Student: The target is repressor protein CI, or possibly one domain of it: MNRVTTFSVRLKEYRTERQLTLENLSLLVGFPCQTLSRWERGDRVPKIDAVSQIAEKLNVSPLWLIGYDVDSNIHVSAPALSKTESYILDKFRVLDFRGQSSVLNILEHEYEAMRGGESANPVSKHSKSL

The starting design is a 90-residue minibinder: SAEEEYEDLLEELEDFEEAAKKARSAEEFERRYGFWFRAIKREAKRFIRRARRKGLISKEQEDKLEKQVEKVEAALAELRRRRRRRRKKQ

Here is the predicted structure of the unmutated complex.
């Protein structure tokens, strides 16, 4: 493998391809917008602990992230996501628990409606919690 | 360039040494960095072989990269020894 670009280029590439603001990225990876902006400009190269955290939160290879010519995906076998699917997942990941639960409820309702009727009764059983 | 690649590899290996010295356990290091460190070790060996064959780095630079890998592995070995000592004190 060869190093063909930089962390700064890869971070900006990830963000812009997914139409994320710096604020969106900050929520995903847990670093301030100012820090991310400095890293995208190339003023500083982050230490490996910051790289590791960003790679984990974005689910990308740290080798890809620091500029090596490797696959960005550390997990294989999953079908390629469409732009719409990627957008949905990126936004879902930044929601709080209440927001995520709301989205999942809508998703389940629409899925069961598409399947046709009676199997779409998700509360048919007595349940004390969720 | 070969000089840039040498400096990048050396810096990454120095970061791994620091991370190993800061880690609470060998398991923590393995979870966060293990795959990455092993990949960089392979890349350093491949780079040394190529760059020395072409005369692009010195024997001193080769030795420094190899010694830095040894420092990371020594730090990891110390992490494993510290864990065993802590368990004996329980």
């Amino acid at each position: 493998m060869n190093r063909v670009t930089t962390f700064s280029v890869r971070l900006k590439e990830y963000r812009t391809e997914r139409q994320l603001t710096l604020e969106n990225l900050s929520l995903l990876v847990g670093f301030p917008c100012q820090t991310l902006s400095r890293w995208e400009r190339g003023d500083r190269v982050p230490k490996i602990d910051a790289v590791s955290q960003i790679a984990e939160k974005l689910n990308v290879s740290p080798l890809w992230l620091i500029g090596y010519d490797v696959d960005s995906n550390i997990h294989v076998s999953a079908p390629a996501l469409s732009k719409t699917e990627s957008y949905i997942l990126d936004k879902f990941r930044v929601l709080d628990f209440r927001g995520q639960s709301s989205v999942l409820n809508i998703l389940e309702h629409e899925y069961e409606a598409m399947r046709g009727g009676e199997s779409a009764n998700p509360v048919s059983k007595h349940s004390k919690s969720l | 360039s070969a000089e840039e690649e040498y400096e990048d590899l050396l810096e990454e290996l120095e970061d791994f040494e620091e991370a190993a010295k800061k880690a609470r356990s060998a398991e923590e290091f393995e979870r966060r960095y293990g795959f990455w460190f092993r990949a960089i070790k392979r890349e350093a060996k491949r780079f040394i072989r190529r760059a020395r064959r072409k005369g692009l780095i010195s024997k001193e630079q080769e030795d420094k990269l190899e010694k830095q890998v040894e420092k990371v592995e020594a730090a990891l070995a110390e992490l494993r020894r510290r864990r065993r000592r802590r368990r004996k004190k329980q």

How does it sit on the target?

Tutor: It binds in the model through its first two helices. On helix 1, binder Asp8 and Glu12 form salt bridges with target Arg3, and Asp15 and Glu18 with target Lys47. On helix 2, binder Trp36 lies against a largely hydrophobic patch: target Ile48, Val51, Ser52, Pro62, Leu63 and Ile66. All the structures and outcomes here are computed, and none is measured. Each round alters the binder and is compared with the template, the best design so far.

Student: What happens with tyrosine in place of Glu12, giving up that salt bridge to target Arg3?

Tutor: The modelled interface improves, and this becomes the template. The binder shifts, and Tyr12 packs against target Val45, Ile48 and Ile66, while binder Trp36 leaves target Leu63 and Ile66. A ring covering nonpolar surface is probably worth more here than the charge pair.

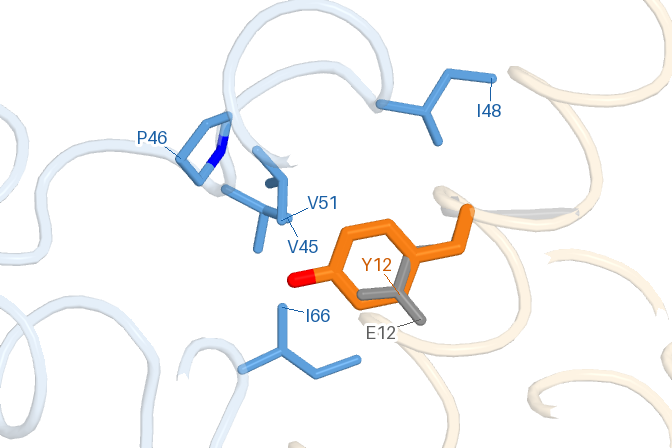
Tyrosine in place of Glu12 near target Val45, Ile48 and Ile66, with the old side chain gray, the new one orange and target residues blue. These views use one predicted model apiece and draw its polar contacts as dashes; the description keeps to bonds found in a majority of the models.

Student: And tyrosine in place of Phe35, on helix 2, which has no steady hold on the target?

Tutor: The calculation is indifferent, so the template stays. Tyr35 finds no lasting contact either, which presumably leaves its hydroxyl nothing to do.

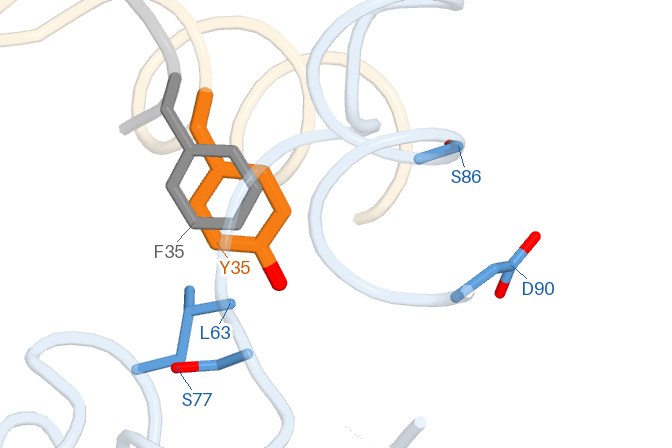
Tyrosine in place of Phe35, shown with target Leu63, Ser77, Ser86 and Asp90.

Student: Next come methionine in place of Asp8 and phenylalanine in place of Trp36. Asp8 pairs with target Arg3 and touches Val45, while Trp36 covers target Ile48, Val51, Ser52 and Pro62.

Tutor: The pair is favored by the calculation and carried forward. Met8 lies against target Arg3, Ile66 and Tyr68, and Phe36 trades target Ser52 for Ile66. Both plausibly fit the hydrophobic surface better, though their contributions can't be separated.

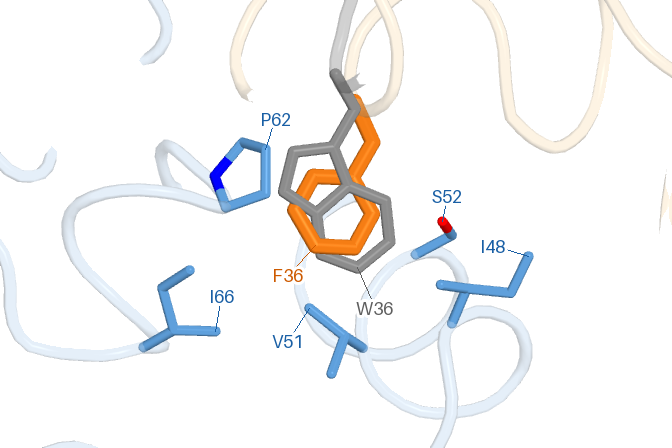
Phenylalanine in place of Trp36 among target Ile48, Val51, Ser52, Pro62 and Ile66.

Student: What about valine in place of both Leu9, which grazes target Tyr68, and the new Phe36?

Tutor: That is expected to hurt. Val9 still only grazes target Tyr68, but Val36 reaches just Ser52 and Pro62, losing Ile48, Val51 and Ile66. Valine looks too small for this patch, although the change at 9 may contribute.

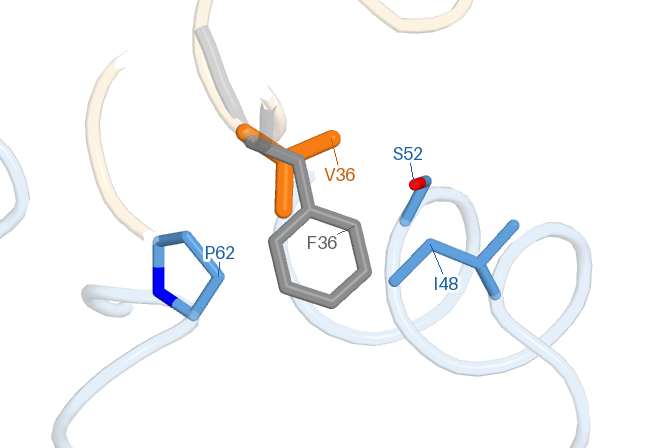
Valine in place of Phe36, with target Ile48, Ser52 and Pro62.

Student: Try isoleucine in place of Tyr33 and asparagine in place of Arg50. Tyr33 rests on target Ile48 and Asp49, hydrogen bonding to the latter; Arg50 brushes target Met1 and Asn2.

Tutor: The design is about as likely to bind, by the model, and the template stands. Ile33 keeps both packing contacts without the hydrogen bond, and Asn50 has no steady partner. Packing may matter more at 33 than the hydroxyl does.

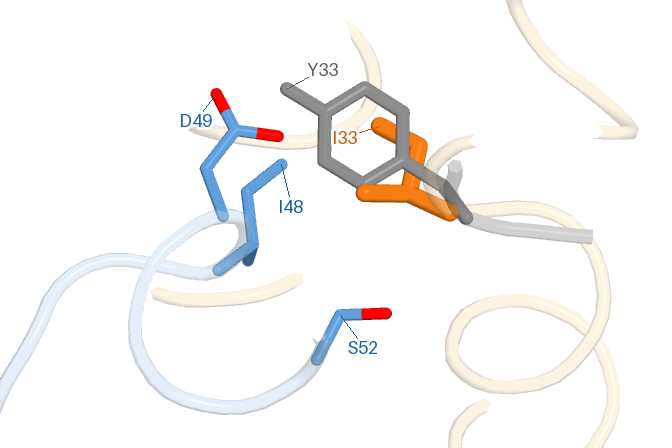
Isoleucine in place of Tyr33 beside target Ile48, Asp49 and Ser52.

Student: Now tryptophan in place of Glu5 and leucine in place of Ile40? Glu5 packs and hydrogen bonds with target Tyr68, and Ile40 lightly touches target Leu63 and Ile66.

Tutor: The modelled interface deteriorates sharply. Trp5 lies on target Asn2 and Arg3 instead of Tyr68, and binder Met8 loses target Ile66. Leu40 stays marginal, so disruption around target Tyr68 is the likelier cause, though unproven.

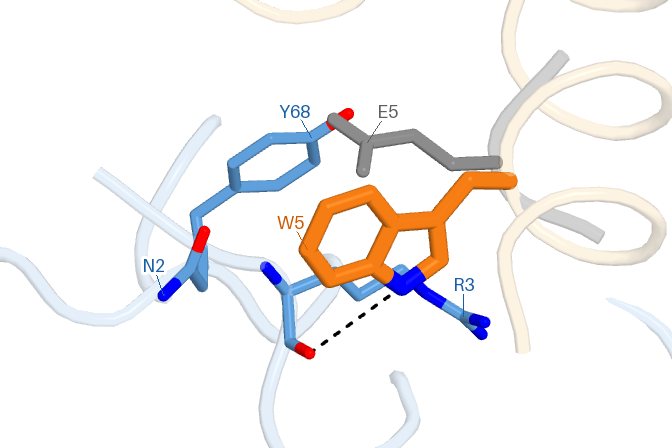
Tryptophan in place of Glu5, with target Asn2, Arg3 and Tyr68.

Student: Suppose we put glutamine in place of Met8, which touches target Arg3, Ile66 and Tyr68, and serine in place of Tyr33, over target Ile48 and Asp49.

Tutor: These are disfavored by the calculation. Gln8 hydrogen bonds to target Arg3 but loses Ile66 and Tyr68, and Ser33 hardly reaches target Ile48. Both give up nonpolar packing, which the new bond apparently can't repay.

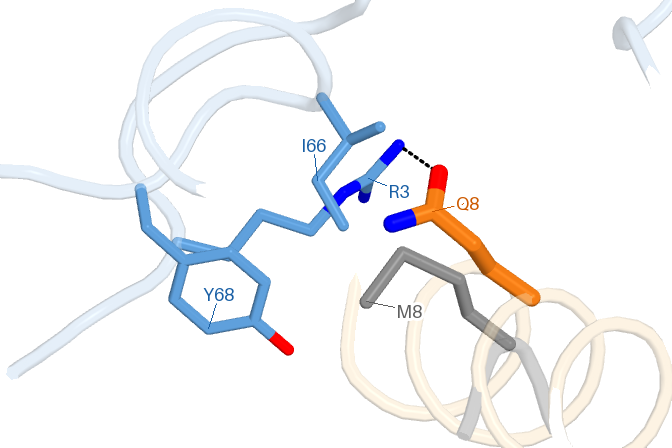
Glutamine in place of Met8 near target Arg3, Ile66 and Tyr68.

Student: What of histidine in place of Phe36 alone, where the ring meets target Ile48, Val51, Pro62 and Ile66?

Tutor: Binding becomes far less likely, by the model. His36 keeps target Val51 and Pro62 and hydrogen bonds to Ser52, but loses both isoleucines. As a single substitution, this shows that the position matters; a polar ring probably suits such greasy surroundings poorly.

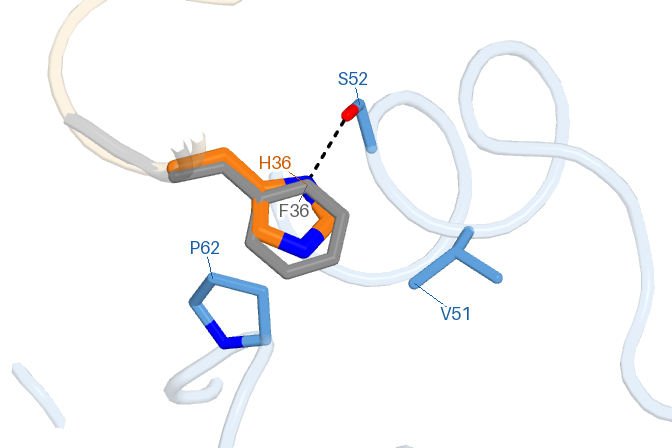
Histidine in place of Phe36, with target Val51, Ser52 and Pro62.

Student: The next round has methionine in place of Phe16 and tryptophan in place of Tyr33. Both old rings touch target Ile48, and Tyr33 also holds target Asp49.

Tutor: This is expected to hurt a great deal. Both new residues still touch target Ile48, but Trp33 loses Asp49. A poor fit of the bulky indole is conceivable, yet the contacts don't explain so large a drop.

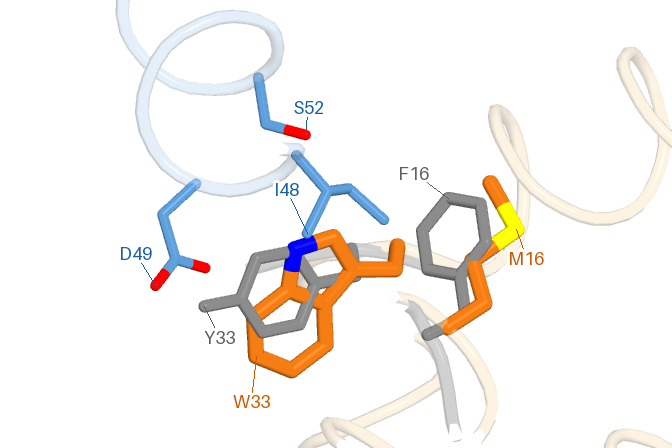
Tryptophan in place of Tyr33 and methionine in place of Phe16, near target Ile48, Asp49 and Ser52.

Student: And tryptophan in place of Leu9, at the edge of target Tyr68, with leucine in place of that same Tyr33?

Tutor: The calculation disfavors them. Trp9 does pack on target Tyr68, but binder Glu5 loses its packing there and binder Met8 loses target Ile66, so it may crowd its neighbors. Leu33 keeps target Ile48 but, unlike isoleucine, loses Asp49. Either change could be responsible.

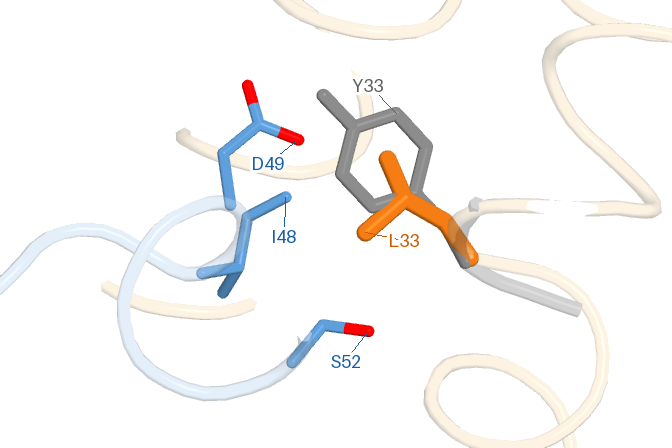
Leucine in place of Tyr33, with target Ile48, Asp49 and Ser52.

Student: How about alanine in place of Glu43, which lies against target Met1 and Leu63, and aspartate in place of Glu73, on helix 3 with no steady target contact?

Tutor: The pair is expected to help and joins the template. Ala43 packs on target Tyr68, while Asp73 remains unengaged. Removing a carboxylate from beside nonpolar residues is a reasonable explanation, though the alanine is never tested alone.

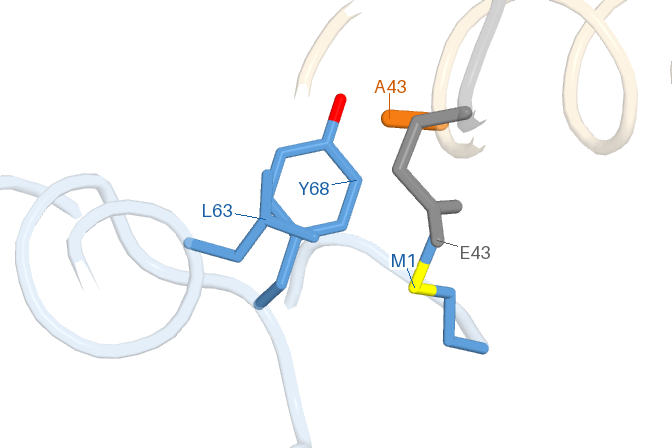
Alanine in place of Glu43 near target Met1, Leu63 and Tyr68.

Student: Then glutamine in place of Glu5, now touching target Arg3 as well as Tyr68, and alanine in place of Ile40, still brushing target Leu63 and Ile66?

Tutor: The modelled interface deteriorates. Gln5 keeps target Arg3 and the hydrogen bond to Tyr68, but no longer packs on that ring. Ala40 has no steady contact, and binder Met8 loses target Ile66. Thinner packing in this corner may be the cost.

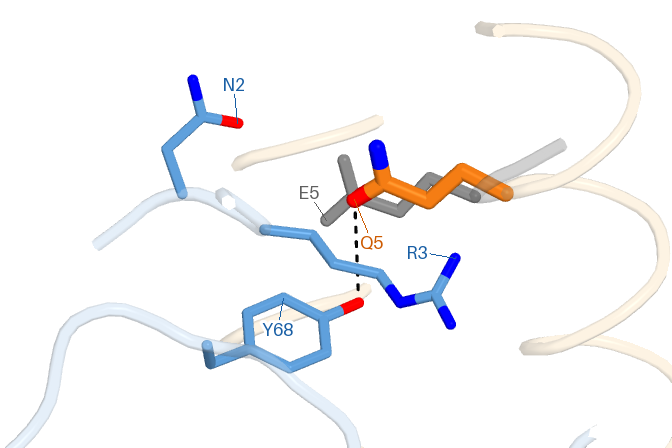
Glutamine in place of Glu5, with target Asn2, Arg3 and Tyr68.

Student: Consider leucine in place of Phe16, on target Ile48, and histidine in place of Arg32, which currently forms a salt bridge with target Asp49.

Tutor: By the model, this design is less likely to bind. Leu16 still touches target Ile48, but His32 loses the salt bridge. Binder Tyr33 also stops packing on target Asp49, and binder Phe36 on target Ile66. Either substitution might loosen helix 2's fit.

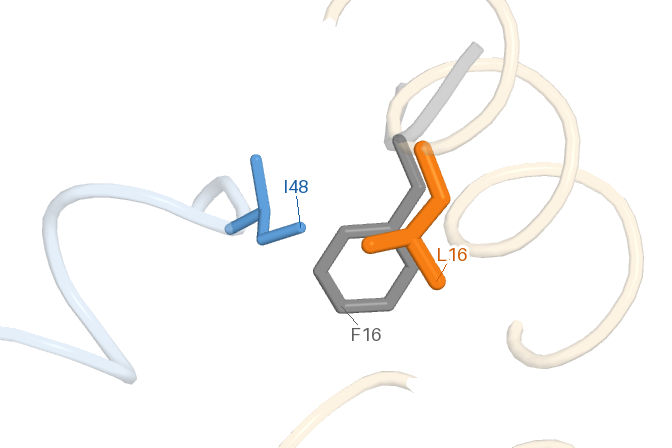
Leucine in place of Phe16 beside target Ile48.

Student: What about tyrosine in place of both Ala39, against target Leu63, and Arg42, against target Met1?

Tutor: That combination is disfavored by the calculation. Tyr39 keeps target Leu63 and adds Pro62, and Tyr42 keeps target Met1. The contacts offer no clear reason for the decline.

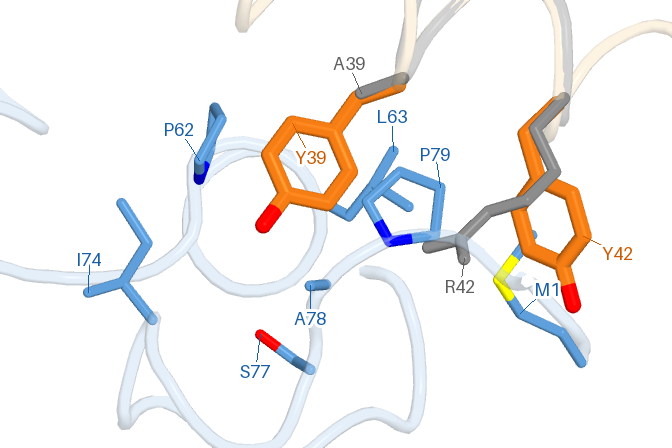
Tyrosine in place of Ala39 and Arg42, with target residues including Met1, Pro62 and Leu63.

Student: Now glutamine in place of Asp15, and again tyrosine in place of Phe35. Here Asp15 only packs on target Ile48, while Phe35 has come to touch target Pro62 and Ile74.

Tutor: The modelled interface improves, giving a new template. Gln15 packs on target Lys47 and Ile48 and hydrogen bonds to the Ile48 backbone, while Tyr35 keeps the same partners. The longer, neutral amide seems the likelier contributor, but tyrosine's earlier lack of effect was on a different template.

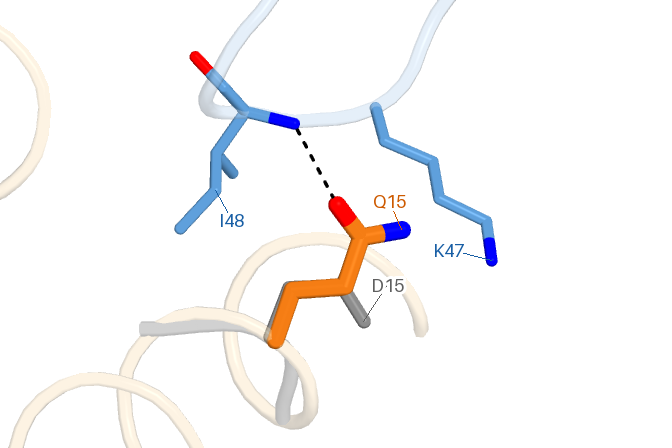
Glutamine in place of Asp15 beside target Lys47 and Ile48.

Student: And asparagine in place of Ile40, skimming target Leu63 and Ile66, with aspartate in place of Ala43, on target Tyr68?

Tutor: The calculation strongly disfavors this. Asn40 just brushes target Ile66. Asp43 packs and hydrogen bonds with target Tyr68, but binder Glu5 loses both that residue and target Arg3. The aspartate may compete with Glu5, and both substitutions bring polar groups to a nonpolar area.

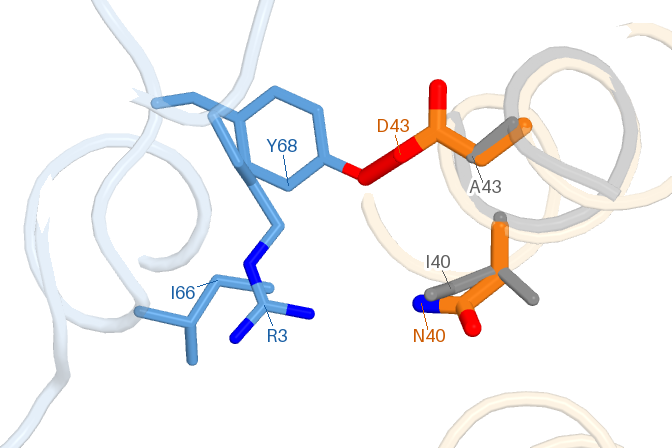
Aspartate in place of Ala43 and asparagine in place of Ile40, near target Arg3, Ile66 and Tyr68.

Student: What if we put aspartate in place of both Gln15, on target Lys47 and Ile48, and Tyr35, on target Pro62 and Ile74?

Tutor: The substitutions are expected to hurt. Asp15 retains only its packing on target Ile48, and Asp35 leaves both of the ring's partners, merely grazing target His75. Short, charged side chains seem unable to replace these contacts, though the two losses can't be weighed separately.

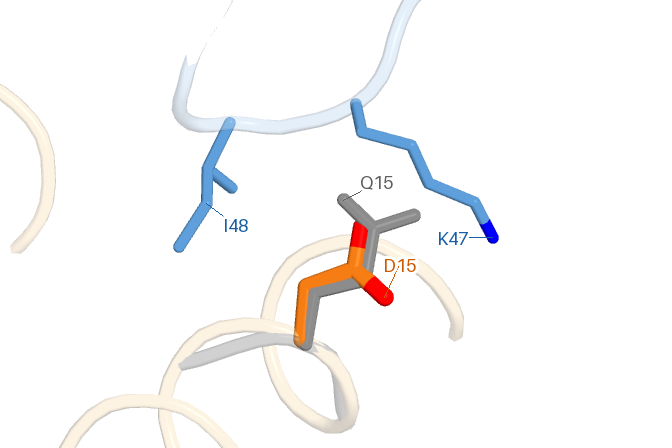
Aspartate in place of Gln15, with target Lys47 and Ile48.

Student: Next are phenylalanine in place of Tyr12 and tryptophan in place of that Tyr35. Tyr12 now touches target Val45, Lys47, Ile48, Val51 and Ile66, and hydrogen bonds to the backbone of target Pro46.

Tutor: The modelled interface is about level, and the template is kept. Phe12 loses the hydrogen bond and target Lys47 but holds the hydrophobic partners. Trp35 packs on target Ala55 and Pro62. Unless the two changes offset each other, the ring at 12 matters more than its hydroxyl.

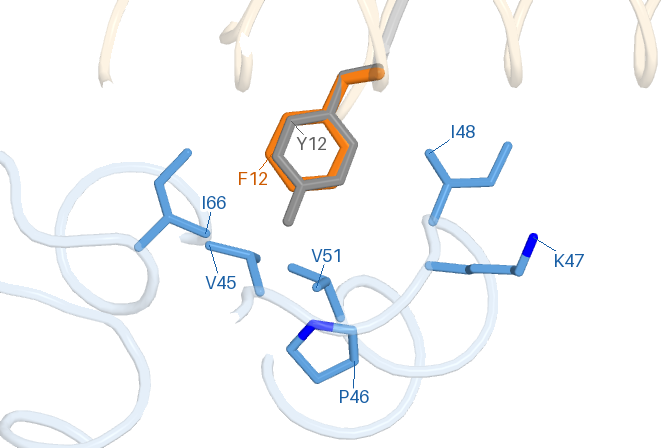
Phenylalanine in place of Tyr12 among target Val45, Pro46, Lys47, Ile48, Val51 and Ile66.

Student: And valine in place of Ala2, which begins helix 1 and has no steady target contact?

Tutor: It is expected neither to help nor to hurt, so it isn't adopted. Val2 also makes no lasting contact, probably being too far away to matter.

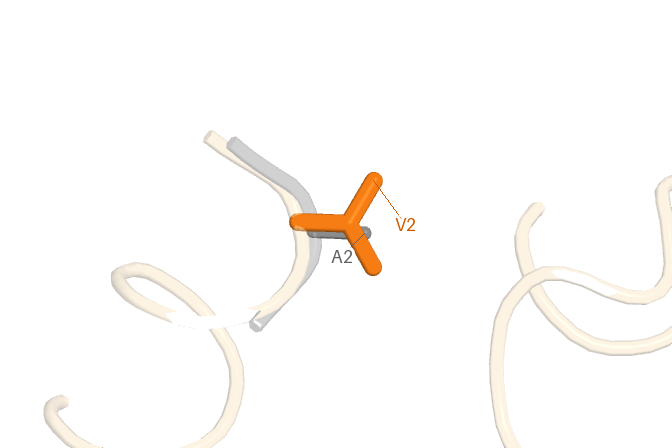
Valine in place of Ala2, with no target residue close enough to be drawn.

Student: Which design comes out best overall?

Tutor: The current template, which carries Met8, Tyr12, Gln15, Tyr35, Phe36, Ala43 and Asp73. By the model it is far more likely to bind than the start, and its interface is predicted with confidence. Its sequence is: SAEEEYEMLLEYLEQFEEAAKKARSAEEFERRYGYFFRAIKRAAKRFIRRARRKGLISKEQEDKLEKQVEKVDAALAELRRRRRRRRKKQ

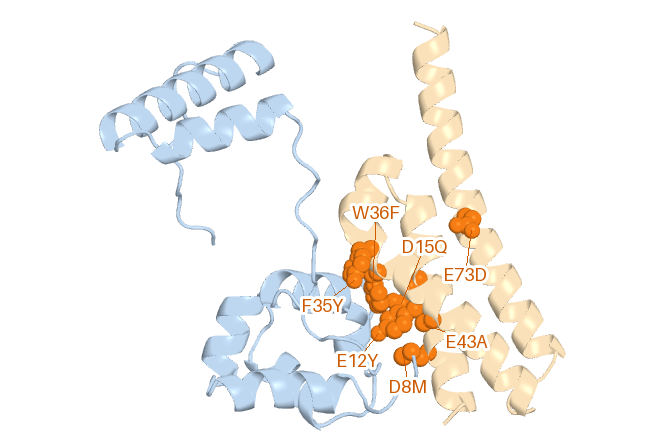
The final complex, with the target pale blue, the binder pale orange and side chains that differ from the start as orange spheres.

Student: So what does this target want from a binder?

Tutor: The predictions chiefly favor well-fitted nonpolar cover for target Val45, Ile48, Val51, Pro62 and Ile66. The clearest evidence is for an aromatic ring at binder position 12 and phenylalanine at 36, with methionine at 8 reaching toward target Ile66 and Tyr68.

Around that center, where the evidence comes mostly from paired substitutions, they favor keeping Phe16 on target Ile48, tyrosine or isoleucine at 33 spanning target Ile48 and Asp49, and an aromatic at 35 against target Pro62. Alanine suits 39 and 43, with isoleucine retained at 40. The favored polar residues have specific partners: binder Glu5 with target Tyr68, and binder Gln15 with the target's Ile48 backbone.

The predictions argue against a small or polar residue at 36, polar residues at 8, 40 and 43, and tryptophan at 5, 9 or 33. A new hydrogen bond is not reason enough for a substitution: Gln8, His36 and Asp43 each make one, and each belongs to a design that is less likely to bind, by the model.